Biochemist: The target is a cohesin domain-containing protein from a Marinimicrobia bacterium: MKTGRYIFLSLIFLISCEEEIALPTLSLTPESLSIDIGSVGELTLQINDLEDAIFGISLRIAYDSTGVSFAGSTEFGEGYFSSSEIVTFLKDTSSAIHIATTLTSGEGVSGSGILYTLEFEGKSQGSHLVEILPNFLFFYDSSGSKITIPNLIISSATINVE

The starting nanobody, numbered sequentially like the target, is: QVQLQESGGGLVQAGGSLRLSCAASEHTDSIEALGWFRQAPGKEREFVAAIGWYDDDTYYADSVKGRFTISRDNAKRTQYLQMSSLKPEDTAVYYCAAAHFFIPTDIEGFYDYWGQGTQVTVSS

Predicted complex (target, then binder):
Amino acid sequence: MKTGRYIFLSLIFLISCEEEIALPTLSLTPESLSIDIGSVGELTLQINDLEDAIFGISLRIAYDSTGVSFAGSTEFGEGYFSSSEIVTFLKDTSSAIHIATTLTSGEGVSGSGILYTLEFEGKSQGSHLVEILPNFLFFYDSSGSKITIPNLIISSATINVE
Amino acid sequence: QVQLQESGGGLVQAGGSLRLSCAASEHTDSIEALGWFRQAPGKEREFVAAIGWYDDDTYYADSVKGRFTISRDNAKRTQYLQMSSLKPEDTAVYYCAAAHFFIPTDIEGFYDYWGQGTQVTVSS
Repeated sequence: MKTGRYIFLSLIFLISCEEEIALPTLSLTPESLSIDIGSVGELTLQINDLEDAIFGISLRIAYDSTGVSFAGSTEFGEGYFSSSEIVTFLKDTSSAIHIATTLTSGEGVSGSGILYTLEFEGKSQGSHLVEILPNFLFFYDSSGSKITIPNLIISSATINVE
Repeated sequence: QVQLQESGGGLVQAGGSLRLSCAASEHTDSIEALGWFRQAPGKEREFVAAIGWYDDDTYYADSVKGRFTISRDNAKRTQYLQMSSLKPEDTAVYYCAAAHFFIPTDIEGFYDYWGQGTQVTVSS
């Protein structure tokens, strides 16, 4: 039974007022990606249902560099932070991708959207984990103070190189 | 636990130079940026300079641009602030800081670790 649904008011139940309480997620999608050796595939890093407004985010994504290599990105936070002035910095250390984004003005953004795309080239056959490292994940408000996101679900991905 | 220790403060005449150092007791993999702030008597603490841990991206307050240089030596876990052409208005307690936030920033709240401060006094 869904537990995130608000009860409609009987006469005043607005069809559009039904609201589900969903846990916030930070996820790589698709959860399982299959690519051939020498081919490039894409994972999308996405926020869903974040109630707190964030002004900045810093994170690290580990990957198995014996099996895949980072090949670039086409999305640097503009999807989630939408029309906001932002700065993004991304560094591949050949075993992890360090990424941070901050607004340069405004109050912060809540809700859902695509943060980044991460493209990987297949190097060797096998199943290779691409992992959002929870100990290196930080959210910030407009004062630069860290925000704790209760019950945040973090989902990693696997790249199957064939 | 990361602990930061400043050194190199002191008294210097206007137009002089001084080099501040900040040593970290240890490096954690989670430090991504380093910075310097200062606080003059009766004023709020203000940004001076910042540098990335993995890149040489630097950011300076307008008031020190061209006179101050931030740098780091990751092998020694030490950051430096080279101050030149010092003015009496540079008199302050100088604080080093380190952040988990990857972008070098002037926003004080992003910095997670702070030193105890070192006094710089510029006489006219």

Structural biologist: All structures and outcomes here are computed, and none has been confirmed by experiment.

Biochemist: What is the expected affinity change for the binder's Pro104→Leu variant?

Structural biologist: A predicted increase, so it becomes the reference. Neither side chain holds a steady target contact from this CDR3 position, but its neighbors shift. Binder Phe101 gains a backbone hydrogen bond to target Tyr140, and binder Phe102 and Ile103 reach target Ile99 and Thr102, respectively, although binder Asp55 leaves target Phe89. Removing proline's constraint may let the loop settle better.

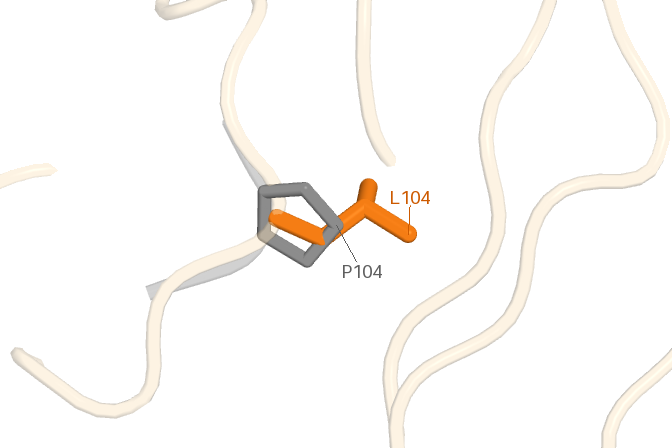
Pro104→Leu, with the old side chain gray and the new one orange; target residues, blue in the close-ups, are too distant to appear here. Only one of the repeated predictions is pictured each time, with dashes for its possible hydrogen bonds; the description keeps to bonds found in a majority of the models.

Biochemist: Ile107→Arg: good idea or bad idea for binding?

Structural biologist: A good idea, as predicted affinity rises, and we keep it. The CDR3 isoleucine only grazes target Ser143, whereas arginine hydrogen-bonds to the backbone of target Ser142. A long hydrogen-bond donor probably suits this polar loop better. Binder His100 also comes to rest against target Lys146.

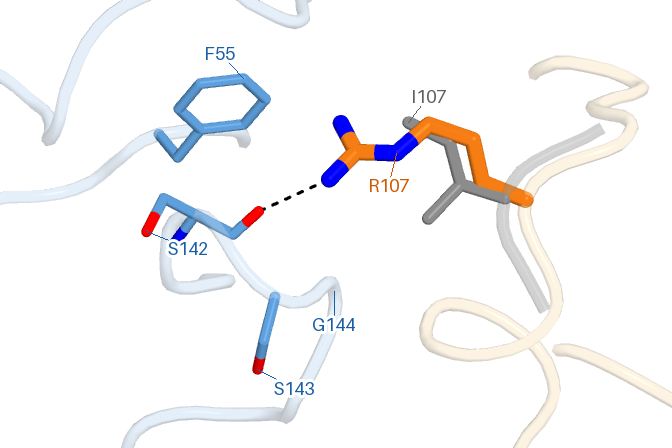
Ile107→Arg with target Phe55, Ser142, Ser143 and Gly144.

Biochemist: Does His100→Asn leave binding unchanged?

Structural biologist: No, modelled binding goes up, and this is the new reference. Asparagine keeps histidine's backbone hydrogen bond to target Ser58 and its packing on target Phe138 and Lys146. It adds a hydrogen bond to that lysine, which plausibly outweighs binder Asp112 losing its packing there.

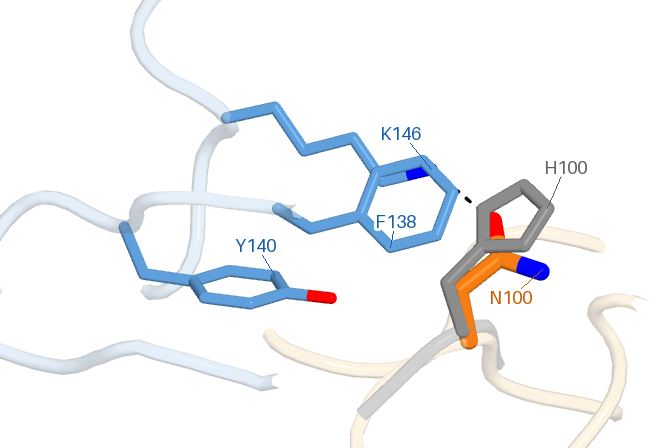
His100→Asn with target Phe138, Tyr140 and Lys146.

Biochemist: Before I put Ile103→Leu + Thr105→Val on the order sheet, does it hurt binding?

Structural biologist: No, it is predicted to help, so both carry forward. Leu103 keeps isoleucine's contacts with target Val87, Phe89, Ala100, Thr101 and Thr102, and adds Thr88. Position 105 makes no lasting contact either way. Elsewhere, binder Leu104 meets target Thr102, binder Arg107 bonds to the backbone of target Thr104, and binder Phe110 reaches target Ser143. Binder Phe102 gives up target Ser58, Leu90 and Lys91. Leucine may fit these strands better, but neither substitution can take the credit alone.

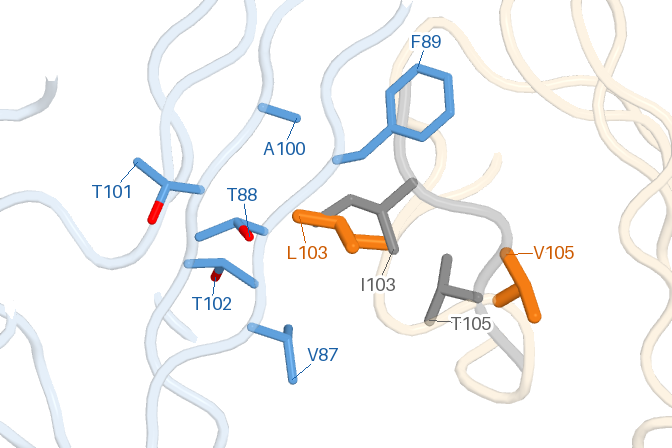
Ile103→Leu + Thr105→Val with target Val87, Thr88, Phe89 and Ala100 through Thr102.

Biochemist: Were the binder to carry Gly109→Thr + Phe110→Ser, how would it fare?

Structural biologist: Likely far worse than the reference, with no reliable bound arrangement predicted. In the reference, binder Gly109 skims the target's Ser143–Ser145 loop, while binder Phe110 lies against target Phe55, Tyr140, Ser143 and Gly144. Serine cannot replace that aromatic surface, and threonine might crowd the loop. Either could be responsible.

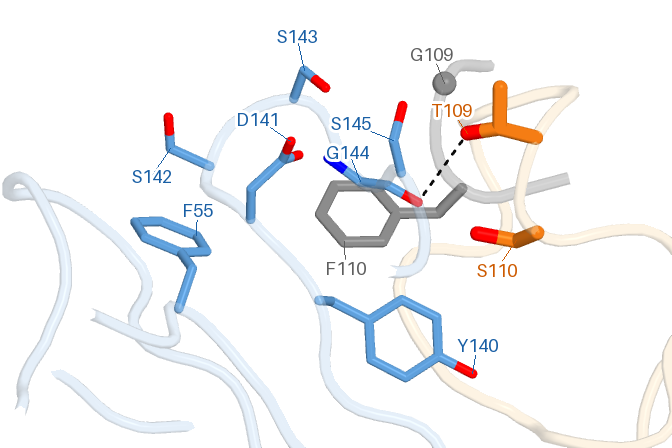
Gly109→Thr + Phe110→Ser with target Phe55 and Tyr140 through Ser145.

Biochemist: Is the Leu104→Gly variant a stronger binder than the reference?

Structural biologist: No, it is predicted to be much weaker, and its placement on the target becomes uncertain. Leucine packs only on target Thr102, which seems too little to explain this, especially as the original proline manages without that contact. Glycine may make CDR3 too flexible.

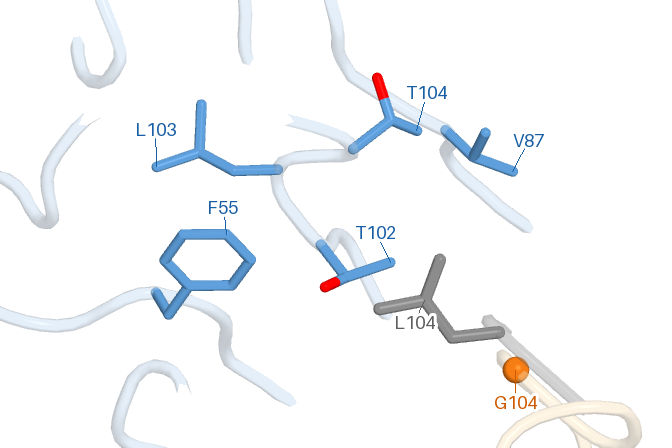
Leu104→Gly with target Phe55, Val87, Thr102, Leu103 and Thr104.

Biochemist: What affinity change is expected for Phe101→Tyr?

Structural biologist: A large predicted decrease, so phenylalanine stays. Tyrosine retains the packing on target Ser58, Ala100, Thr102 and Tyr140, adds Gly56, and hydrogen-bonds to target Thr102 and the backbone of Thr101. Those contacts don't explain the drop. Perhaps burying the hydroxyl costs more than its bonds repay.

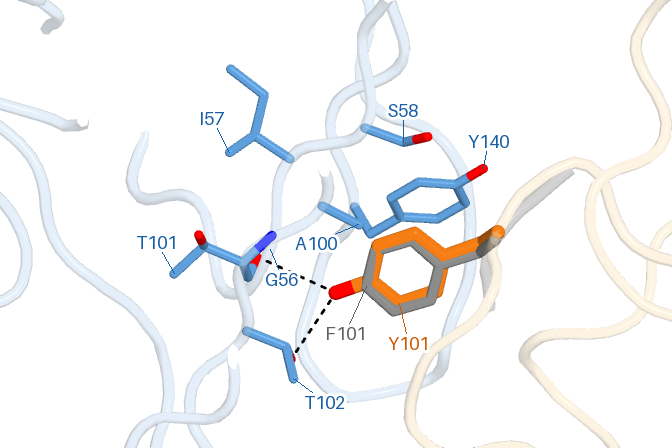
Phe101→Tyr with target Gly56 through Ser58, Ala100 through Thr102, and Tyr140.

Biochemist: And Leu103→Ala + Phe110→Ile, good idea or bad?

Structural biologist: Bad, because computed binding drops sharply. Ala103 keeps only target Phe89 from leucine's broad patch, and Ile110 merely brushes target Gly144, losing Phe55, Tyr140 and Ser143. Binder Arg107 also loses its bond to target Thr104. Binder Phe101 picks up target Ile57 and Thr101, apparently too little to compensate. Both substitutions remove hydrophobic packing, so I can't apportion the loss.

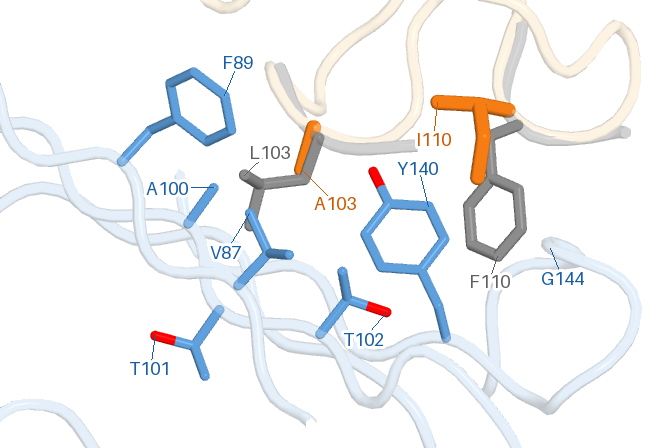
Leu103→Ala + Phe110→Ile with target Val87, Phe89, Thr102, Tyr140 and Gly144.

Biochemist: Does Ser30→Phe leave binding as it is?

Structural biologist: Yes, essentially unchanged in the prediction, so the reference keeps serine. This CDR1 residue already touches target Phe136. The ring keeps that contact and adds target Asn135, but extra bulk here seems to buy nothing.

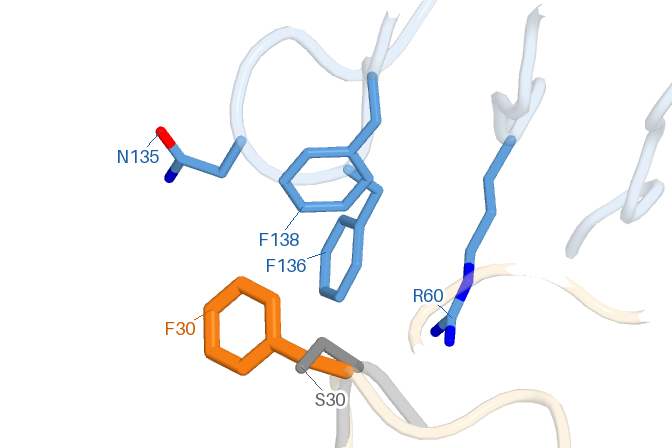
Ser30→Phe with target Arg60, Asn135, Phe136 and Phe138.

Biochemist: Would ordering Phe102→Pro cost me any binding?

Structural biologist: No, it is expected to help, and it joins the reference. By now the phenylalanine rests only on target Phe89, while proline contacts both Phe89 and Ala100. Binder Asn100 loses its backbone hydrogen bond to target Ser58, but the compact ring may fit more snugly and steady this part of CDR3.

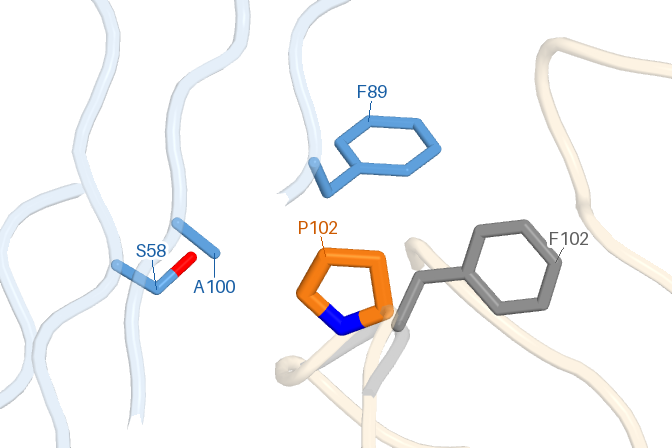
Phe102→Pro with target Ser58, Phe89 and Ala100.

Biochemist: How would a binder carrying Asn100→Glu fare?

Structural biologist: Likely far worse than the reference, and the prediction offers no trustworthy complex. Asparagine packs on target Phe138 and Lys146 and hydrogen-bonds to the lysine. Glutamate might seem a natural partner for lysine, but its charge may be poorly accommodated beside Phe138, especially with binder Asp112 already pairing with Lys146.

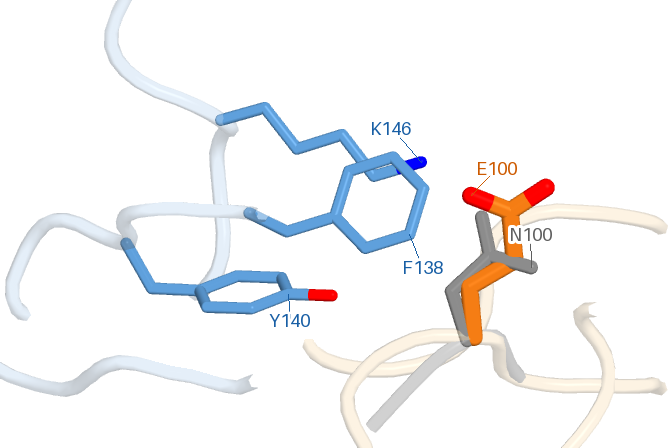
Asn100→Glu laid onto the earlier design's pose, with target Phe138, Tyr140 and Lys146.

Biochemist: Is Asp29→Val + Phe101→Ser stronger than the reference?

Structural biologist: No, predicted binding is weaker, so neither is kept. In CDR1, Val29 preserves aspartate's backbone hydrogen bond to target Arg60 and its packing on target Phe136. Ser101 holds only target Tyr140, losing Ser58, Ala100 and Thr102, and binder Leu104 also slips off target Thr102. That points toward the missing ring, without isolating it.

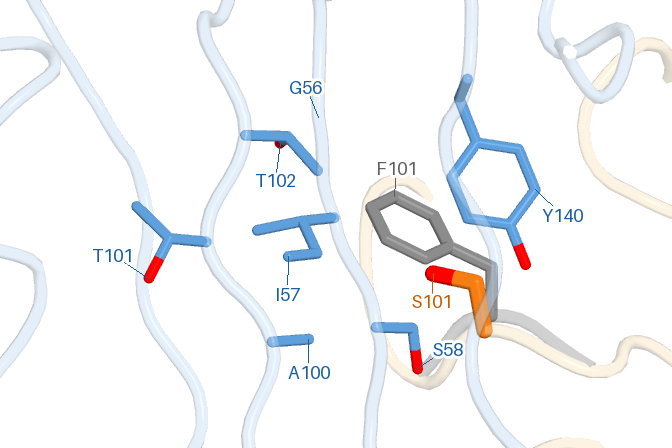
The variant's Phe101→Ser substitution with target Ser58, Ala100, Thr102 and Tyr140.

Biochemist: What affinity change should I expect from Asp29→Met?

Structural biologist: None to speak of in the prediction, so aspartate stays. Methionine makes the same contacts with target Arg60 and Phe136. The hydrogen bond uses the binder's backbone, which may be why the side chain's charge is dispensable.

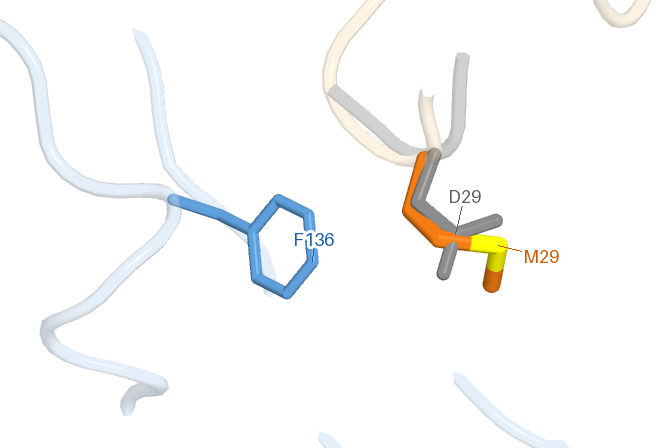
Asp29→Met with target Phe136.

Biochemist: Is Phe101→Ser + Leu104→Ile a good idea or a bad one?

Structural biologist: A bad one, with a steep fall in predicted binding. Ser101 again retains only target Tyr140, and Ile104 has no stable contact where leucine meets target Thr102. Binder Arg107 loses its bond to target Thr104, and binder Phe110 leaves target Ser143. The fall exceeds that of the other Ser101 variant, hinting that isoleucine's branching near the backbone adds a cost, though it isn't tried alone.

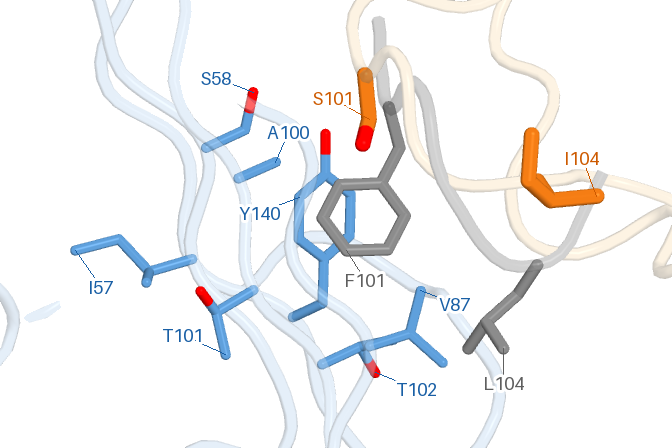
Phe101→Ser + Leu104→Ile with target Ser58, Val87, Ala100, Thr102 and Tyr140.

Biochemist: Does Phe101→Met + Leu103→Val leave binding unchanged?

Structural biologist: Yes, modelled binding is about level, and the reference stands. Met101 keeps target Ser58 and Tyr140 but loses Ala100 and Thr102. Val103 keeps target Val87, Phe89 and Thr102 but loses Thr88, Ala100 and Thr101. Binder Asn100 regains its backbone bond to target Ser58. That bond and the remaining hydrophobic contact may offset the thinner packing.

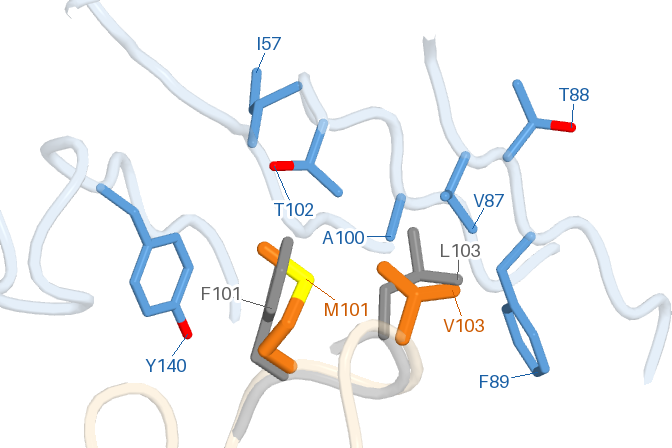
Phe101→Met + Leu103→Val with target Val87, Phe89, Ala100, Thr102 and Tyr140.

Biochemist: Which design comes out best overall?

Structural biologist: The one carrying His100→Asn + Phe102→Pro + Ile103→Leu + Pro104→Leu + Thr105→Val + Ile107→Arg, all in CDR3. It is predicted to bind far better than the start, with a confidently modelled interface.

Its sequence is: QVQLQESGGGLVQAGGSLRLSCAASEHTDSIEALGWFRQAPGKEREFVAAIGWYDDDTYYADSVKGRFTISRDNAKRTQYLQMSSLKPEDTAVYYCAAANFPLLVDREGFYDYWGQGTQVTVSS

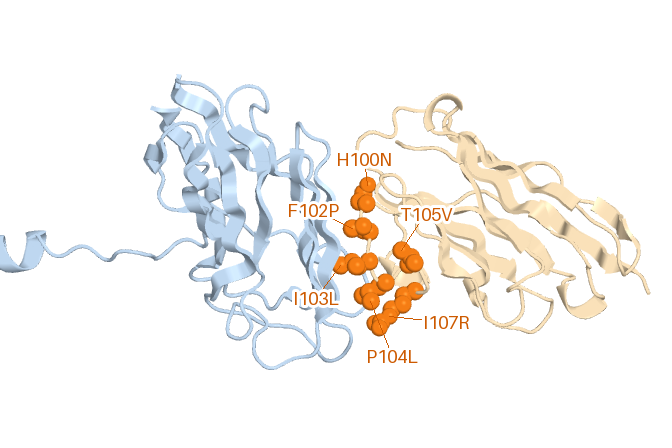
The whole final complex, with the target pale blue, the binder pale orange and side chains that differ from the start as orange spheres.

Biochemist: So what does this target want from a binder?

Structural biologist: The predictions favor a CDR3 that lays hydrophobic side chains across the target's strands. That means binder Phe101 against target Ser58, Ala100, Thr102 and Tyr140, binder Leu103 over target Val87 to Phe89 and Ala100 to Thr102, and binder Phe110 by target Phe55 and Tyr140. Methionine at 101 with valine at 103 is tolerated. Proline suits binder position 102, while 104 does best with leucine.

Around that core, they favor a neutral amide at binder position 100 for target Lys146, and arginine at 107 to bond with the target's backbone. Binder Asp112 and Glu32 form salt bridges with target Lys146 and Arg60, respectively, and binder Glu32 and Tyr54 rest on target His98, though none of these is varied. Binder positions 29 and 30 look permissive.

The predictions argue against glutamate at binder position 100, tyrosine at 101 and glycine at 104. Combinations that put serine at 101, alanine at 103 or a smaller residue at 110 also fare poorly. Extra contacts alone do not guarantee better predicted binding.